A nanobody against a DUF2314 domain-containing protein

The surface this nanobody covers is a stretch of strands bearing aromatic and charged side chains, bordered by loops with acidic and hydrophobic residues. It belongs to a DUF2314 domain-containing protein from an unclassified Caudoviricetes phage. All structures here are computed, so read every effect on binding as a prediction.

Target sequence: MLRQKISFINGEEMNRLHPATFEIPSENFRRNVPDGAYVKVGLKKEGEMSERFWAKVTKSRVVDGNIRYEAEVSNDLVFYNYKFGDKIGFGPENVLGYTEN

Starting nanobody: QVQLQESGGGLVQAGGSLTLSCAVSGLRVSRFDMGWFRQAPGKEREFVAAIDAPGGRTYYTDSVKGRFTISRDNAKNTVFLQMNSLKPEDTAVYYCAASTSGLLGDELPEEDVKYWGQGTQVTVSS

Predicted complex (target, then binder):
């Protein structure tokens, strides 16, 4: 049974569980990431190492009342089979950090 | 096969300057958060400087701010550390480092480093 699913780290959940040690950007920032901004996101798979990386937000939209971001992978990943330029999608709960251009 | 190879270390008088280079193969320096760490005799390895992948923003430990400059040349796939106004306290083995996990605060966490160089000795004499 090899039902291992890759998912994005939920930073809101991690901050709730570990408020003193797992910091994330403010809710206002995470809900209002501008196009062109670089955000830190992370991938995880049960039983495997997680990997955090940069993603460049290219578009945001509202789906069923929830904000969703489209972004491009902006690192070469070591543990997961995503490559620079791959398109990914995530929500404000997945935004772990940011840097300005 | 990823290799990070440091060069440019040596013996220098206090107040002097050195440029360290890190020639990289097997990865693209523009696609990793790159950094420098150092380890003085009898001490734990410590963060010195980093340059992040997407924007090329630079980060420094407090003791080197204003004296050291990290940079990269993507065409040569090389990372540099310009060290000015060197002090005997800067004596250490300097290590080039590559990470995807990004910065925590103003530092690159050592536990997030994926690849290390072999190190180059810098000795600052009084």
């Amino acid at each position: 049974m090899l039902r291992q699913k890759i998912s994005f780290i939920n930073g809101e959940e991690m901050n709730r569980l570990h408020p003193a040690t797992f910091e994330i950007p403010s809710e206002n920032f995470r809900r209002n990431v501008p196009d062109g901004a670089y955000v830190k996101v992370g991938l995880k798979k049960e039983g495997e190492m997680s990997e955090r990386f940069w993603a460049k937000v290219t578009k945001s939209r509202v789906v069923d009342g929830n904000i969703r971001y489209e972004a491009e992978v902006s690192n070469d990943l070591v543990f997961y089979n995503y490559k620079f330029g791959d398109k990914i999608g995530f929500g404000p709960e997945n935004v772990l950090g940011y840097t300005e251009n | 096969q990823v290799q990070l190879q440091e060069s440019g270390g040596g013996l220098v008088q206090a107040g002097g300057s050195l440029t360290l280079s890190c020639a990289v193969s097997g990865l693209r320096v523009s696609r990793f958060d790159m950094g420098w760490f150092r380890q003085a005799p009898g001490k734990e390895r410590e963060f010195v400087a980093a340059i992040d992948a997407p924007g090329g923003r630079t980060y420094y430990t407090d003791s080197v701010k204003g004296r050291f400059t990290i940079s990269r040349d993507n065409a040569k796939n090389t990372v540099f550390l310009q060290m000015n106004s060197l002090k005997p306290e800067d004596t250490a083995v300097y290590y080039c480092a590559a990470s995807t996990s990004g910065l925590l605060g103003d530092e690159l966490p050592e536990e997030d480093v994926k690849y290390w160089g072999q190190g180059t000795q810098v000795t600052v004499s009084s």

Numbering runs sequentially along each chain, without an antibody scheme. Mutations are always in the binder, and each step is compared with the incumbent, the best design so far.

We begin with T100S+K114Y in CDR3. Thr100 hydrogen-bonds to target Lys40 and Glu51, and Lys114 rests against target Phe79. The prediction flags an affinity gain, and the pair becomes the incumbent. Ser100 bonds to target Glu51 and the backbone of Arg52, while Tyr114 covers target Val78 and Phe79. Elsewhere, binder Asp33 loses its salt bridge to target Lys40. A ring plausibly suits the hydrophobic patch, but neither mutation can be credited alone.

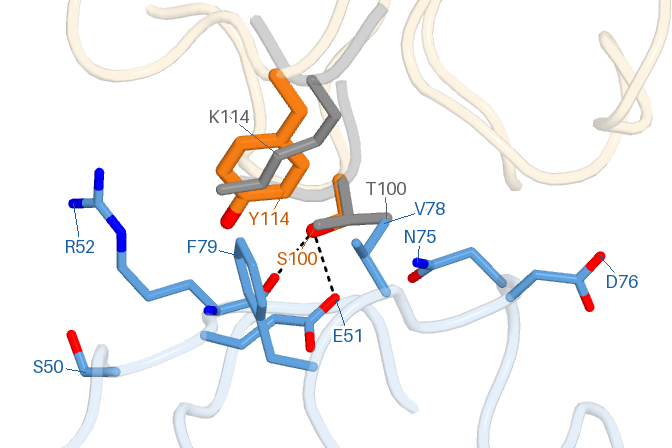
T100S+K114Y near target Glu51, Arg52, Val78 and Phe79, with old side chains gray, new ones orange and target residues blue. Each close-up shows one of several predicted models, with close polar atoms joined by dashes; some don't hold up in repeat predictions, and the text doesn't count them.

Next is P54V in CDR2, where proline lies against target Tyr38 and Trp54. The predicted consequence is preserved binding, so the incumbent stays. Valine touches the same rings, suggesting that another compact nonpolar residue can do the job.

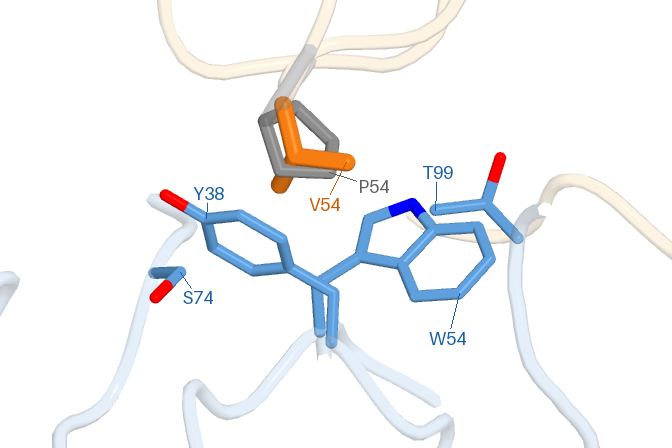
P54V beside target Tyr38 and Trp54.

D33S changes a CDR1 aspartate that hydrogen-bonds to target Trp54. In the model, this looks like a far worse binder than the incumbent. No reliable bound pose emerges. Serine may be too short to reach the indole NH, and it lacks the charge.

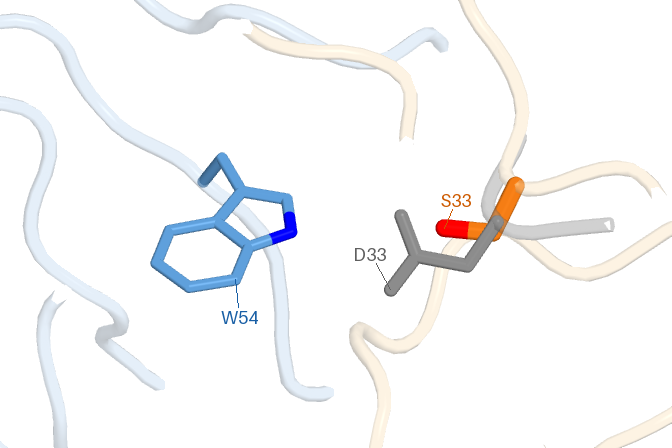
D33S beside target Trp54.

R57P replaces a CDR2 arginine that forms a salt bridge with target Glu100. We would expect much weaker binding from this variant, whose placement on the target is uncertain. Proline cannot supply the ion pair and may also distort the loop.

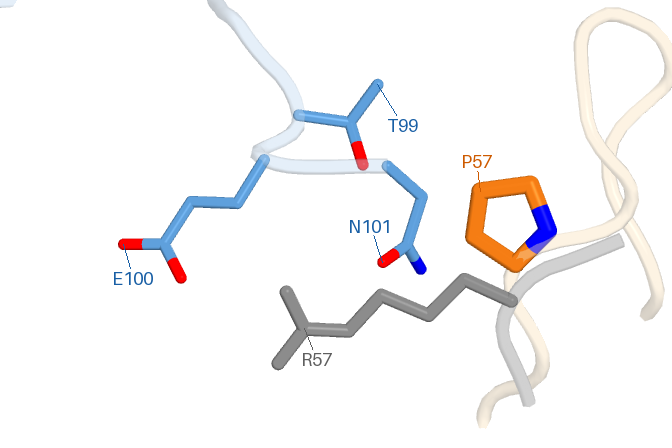
R57P near target Thr99, Glu100 and Asn101.

P54W returns to the proline against target Tyr38 and Trp54. Predicted affinity is far lower than the incumbent's. There is no dependable pose to inspect, but a site that accepts valine may lack room for an indole.

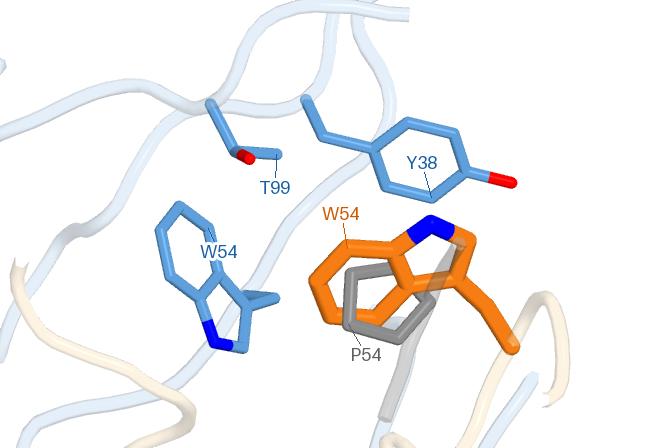
P54W near target Tyr38, Trp54 and Thr99.

R31P+S101G alters CDR1 and CDR3 together. Arg31 contacts target Asn75, Asp76 and Phe84, with both a salt bridge and a backbone hydrogen bond to Asp76. Ser101 only grazes target Lys40 and Arg52. What the pair does, in the model, is reduce binding. Pro31 keeps the backbone bond and much of the packing but loses the salt bridge, and Gly101 makes only glancing contacts. Binder Asp52 also loses its bond to target Thr99. The missing charge is a plausible cause, though the glycine could contribute.

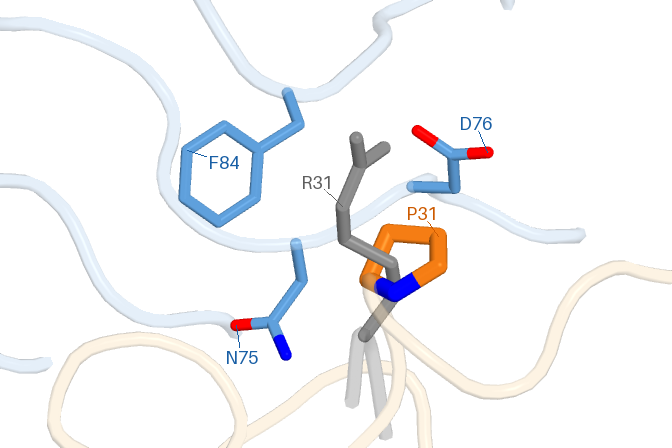
R31P near target Asn75, Asp76 and Phe84.

S100F replaces the serine bonded to target Glu51 and the backbone of Arg52. The prediction flags an affinity loss. Phenylalanine gives up those bonds and settles against target Val78 and Phe79. Added hydrophobic contact need not help, and this position may prefer a small side chain.

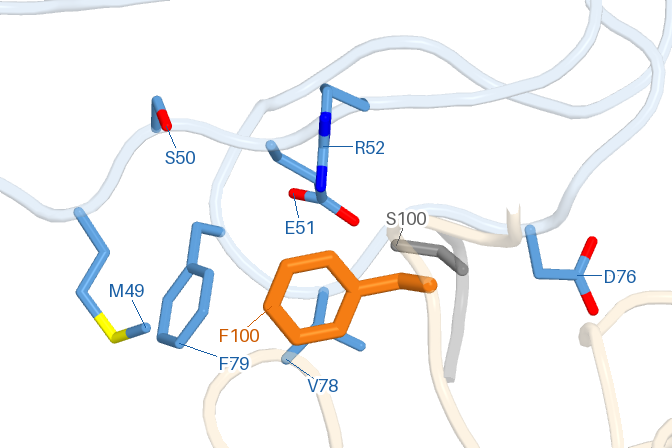
S100F among target Glu51, Arg52, Val78 and Phe79.

A53D changes a CDR2 alanine that just brushes target Trp54 and Asn75. The predicted consequence is greatly weakened binding, with no trustworthy pose. A carboxylate here may be crowded, or shielded from water without a partner.

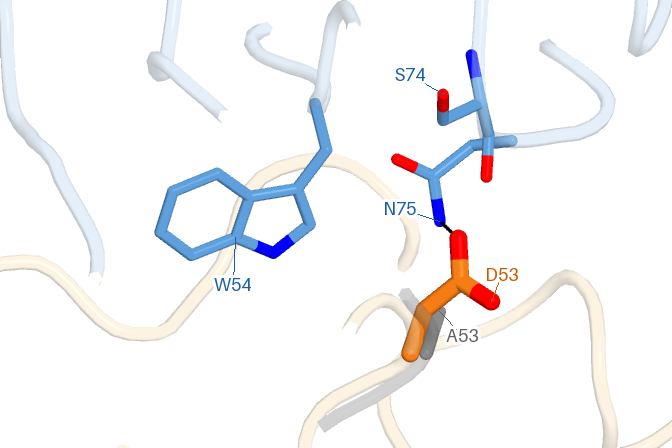
A53D near target Trp54, Ser74 and Asn75.

D33M revisits the aspartate bonded to target Trp54. The modeled variant looks like a much poorer binder and finds no convincing position. Methionine has the length but is a poor hydrogen-bond acceptor, so reach alone seems insufficient.

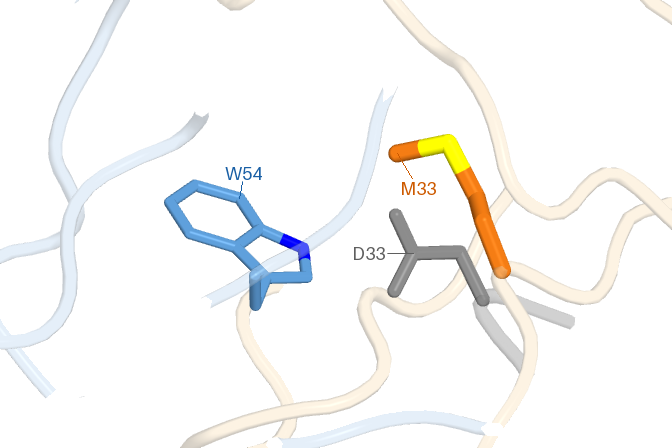
D33M beside target Trp54.

D33R reverses the charge of that same partner of target Trp54. We would expect far weaker binding, and the pose is again unresolved. Arginine cannot accept the indole's hydrogen bond and may repel target Lys40. Together, the substitutions here point to a need for the carboxylate.

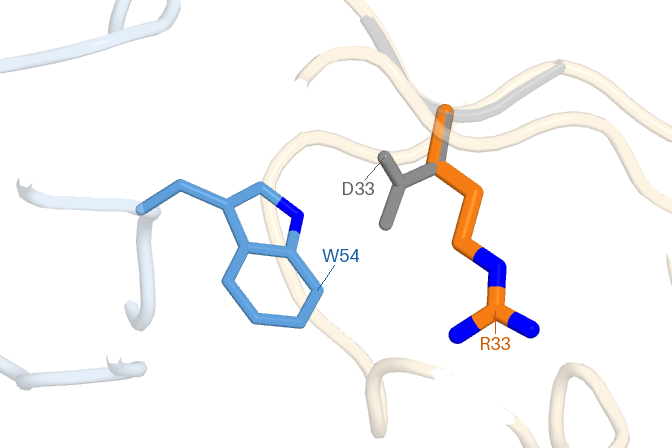
D33R beside target Trp54, with the variant laid onto the earlier design's pose.

P54Q puts an amide where proline meets target Tyr38 and Trp54. Computed affinity is much lower, and no credible complex forms. A longer, polar side chain probably fits poorly against these rings.

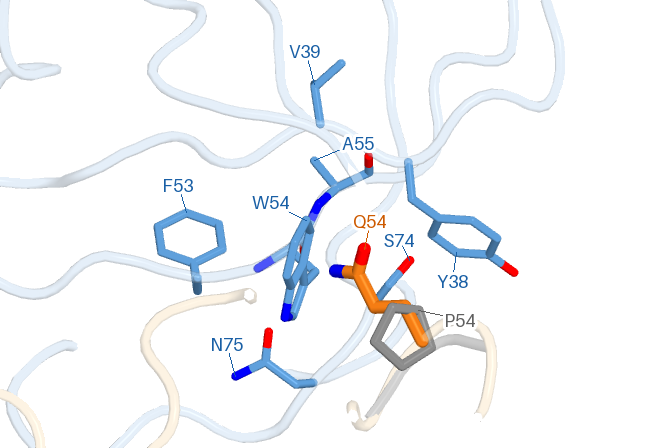
P54Q near target Tyr38 and Trp54, with the variant laid onto the earlier design's pose.

R31F+Y114V replaces the arginine paired with target Asp76 and the tyrosine covering target Val78 and Phe79. What this does, by prediction, is sharply reduce binding. The variant has no reliable pose. It removes a charge and shrinks a packing surface, and we cannot divide the loss between them.

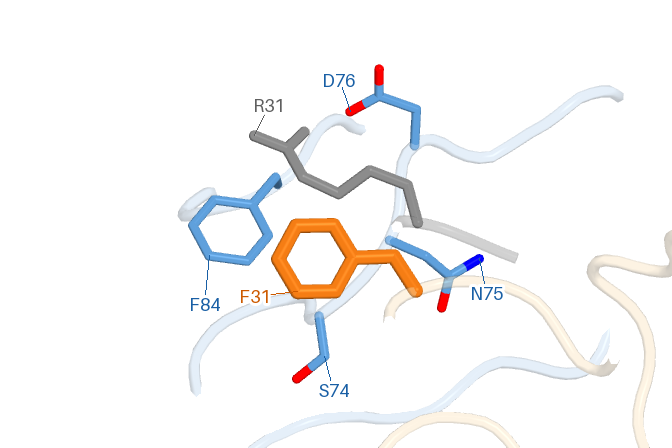
R31F near target Asn75, Asp76 and Phe84.

P54I again changes the proline against target Tyr38 and Trp54. The prediction flags little change in affinity, so the incumbent stays. Isoleucine retains both rings and reaches target Thr99, while binder Asp52 loses its hydrogen bond to that threonine. Aliphatic residues of modest size appear interchangeable here.

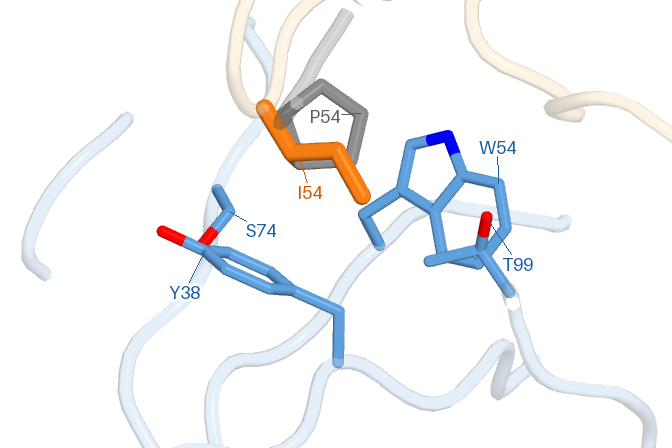
P54I near target Tyr38, Trp54 and Thr99.

Y115K replaces a CDR3 tyrosine resting on target Val78. The predicted consequence is strengthened binding, and this becomes the incumbent. Lys115 makes no lasting target contact, so its own contacts do not explain the gain. Elsewhere, binder Asp33 recovers its salt bridge to target Lys40, Ser100 trades its hydrogen bonds for packing on target Val78 and Phe79, and Tyr114 leaves Phe79. The benefit may come from this resettling.

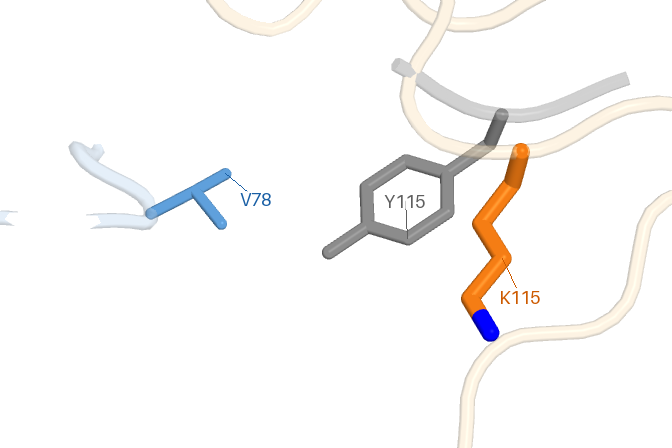
Y115K near target Val78.

G55I adds a side chain at a CDR2 glycine with no steady hold on the target. In the model, this looks like a better binder, and it is carried forward. Ile55 lies against target Tyr38, Thr99, Glu100 and Asn101. It probably helps by covering surface that glycine left unused.

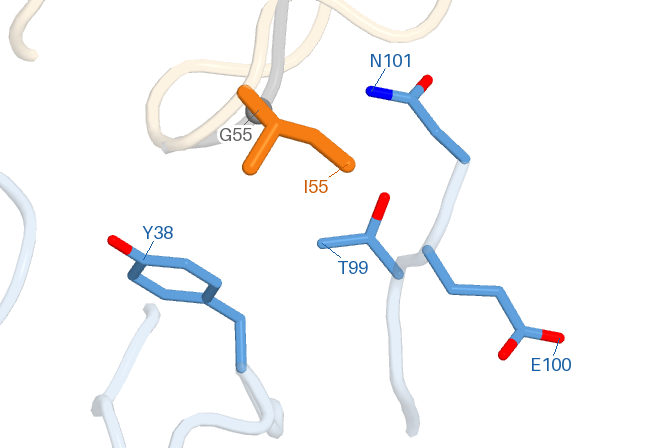
G55I among target Tyr38, Thr99, Glu100 and Asn101.

D52N neutralizes a CDR2 aspartate that hydrogen-bonds to and packs against target Thr99. We would expect binding on par with the incumbent's, which is retained. Asparagine keeps the hydrogen bond, so the charge seems dispensable.

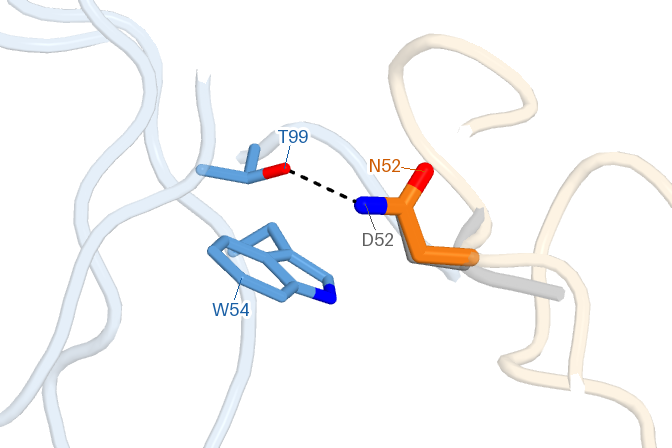
D52N near target Trp54 and Thr99.

The best design overall is T100S+K114Y+Y115K+G55I, predicted to bind far better than the starting nanobody through a confidently modeled interface.

Final sequence: QVQLQESGGGLVQAGGSLTLSCAVSGLRVSRFDMGWFRQAPGKEREFVAAIDAPIGRTYYTDSVKGRFTISRDNAKNTVFLQMNSLKPEDTAVYYCAASSSGLLGDELPEEDVYKWGQGTQVTVSS

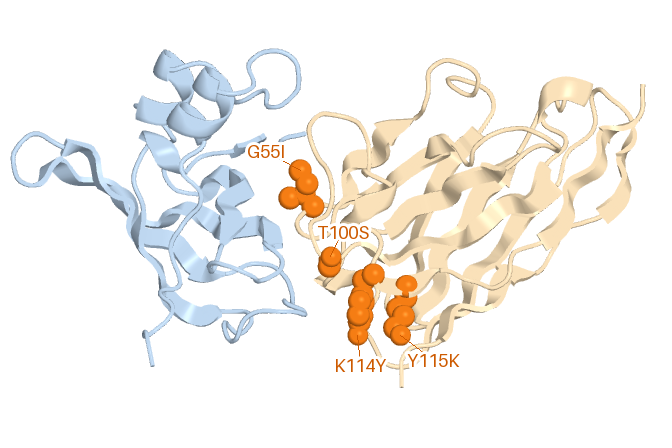
The final complex, with the target pale blue, the binder pale orange and side chains that differ from the start as orange spheres.

What does this target want? In CDR1, the predictions favor Asp33 facing target Trp54 and Lys40. They also favor keeping Arg31 opposite target Asp76, although it was only changed alongside other residues. In CDR2, they favor an aspartate or asparagine at 52 for target Thr99, alanine over aspartate at 53, proline, valine or isoleucine at 54, isoleucine at 55, and arginine over proline at 57.

In CDR3, the favored arrangement places a small Ser100 and an aromatic Tyr114 at the hydrophobic patch around target Val78, with lysine preferred to tyrosine at 115. Binder Phe32 on target Val78 and Asp112 paired with target Arg52 persist but are untested. The predictions argue against removing the carboxylate at binder position 33, putting very bulky or polar residues at 54, and placing a large ring at 100.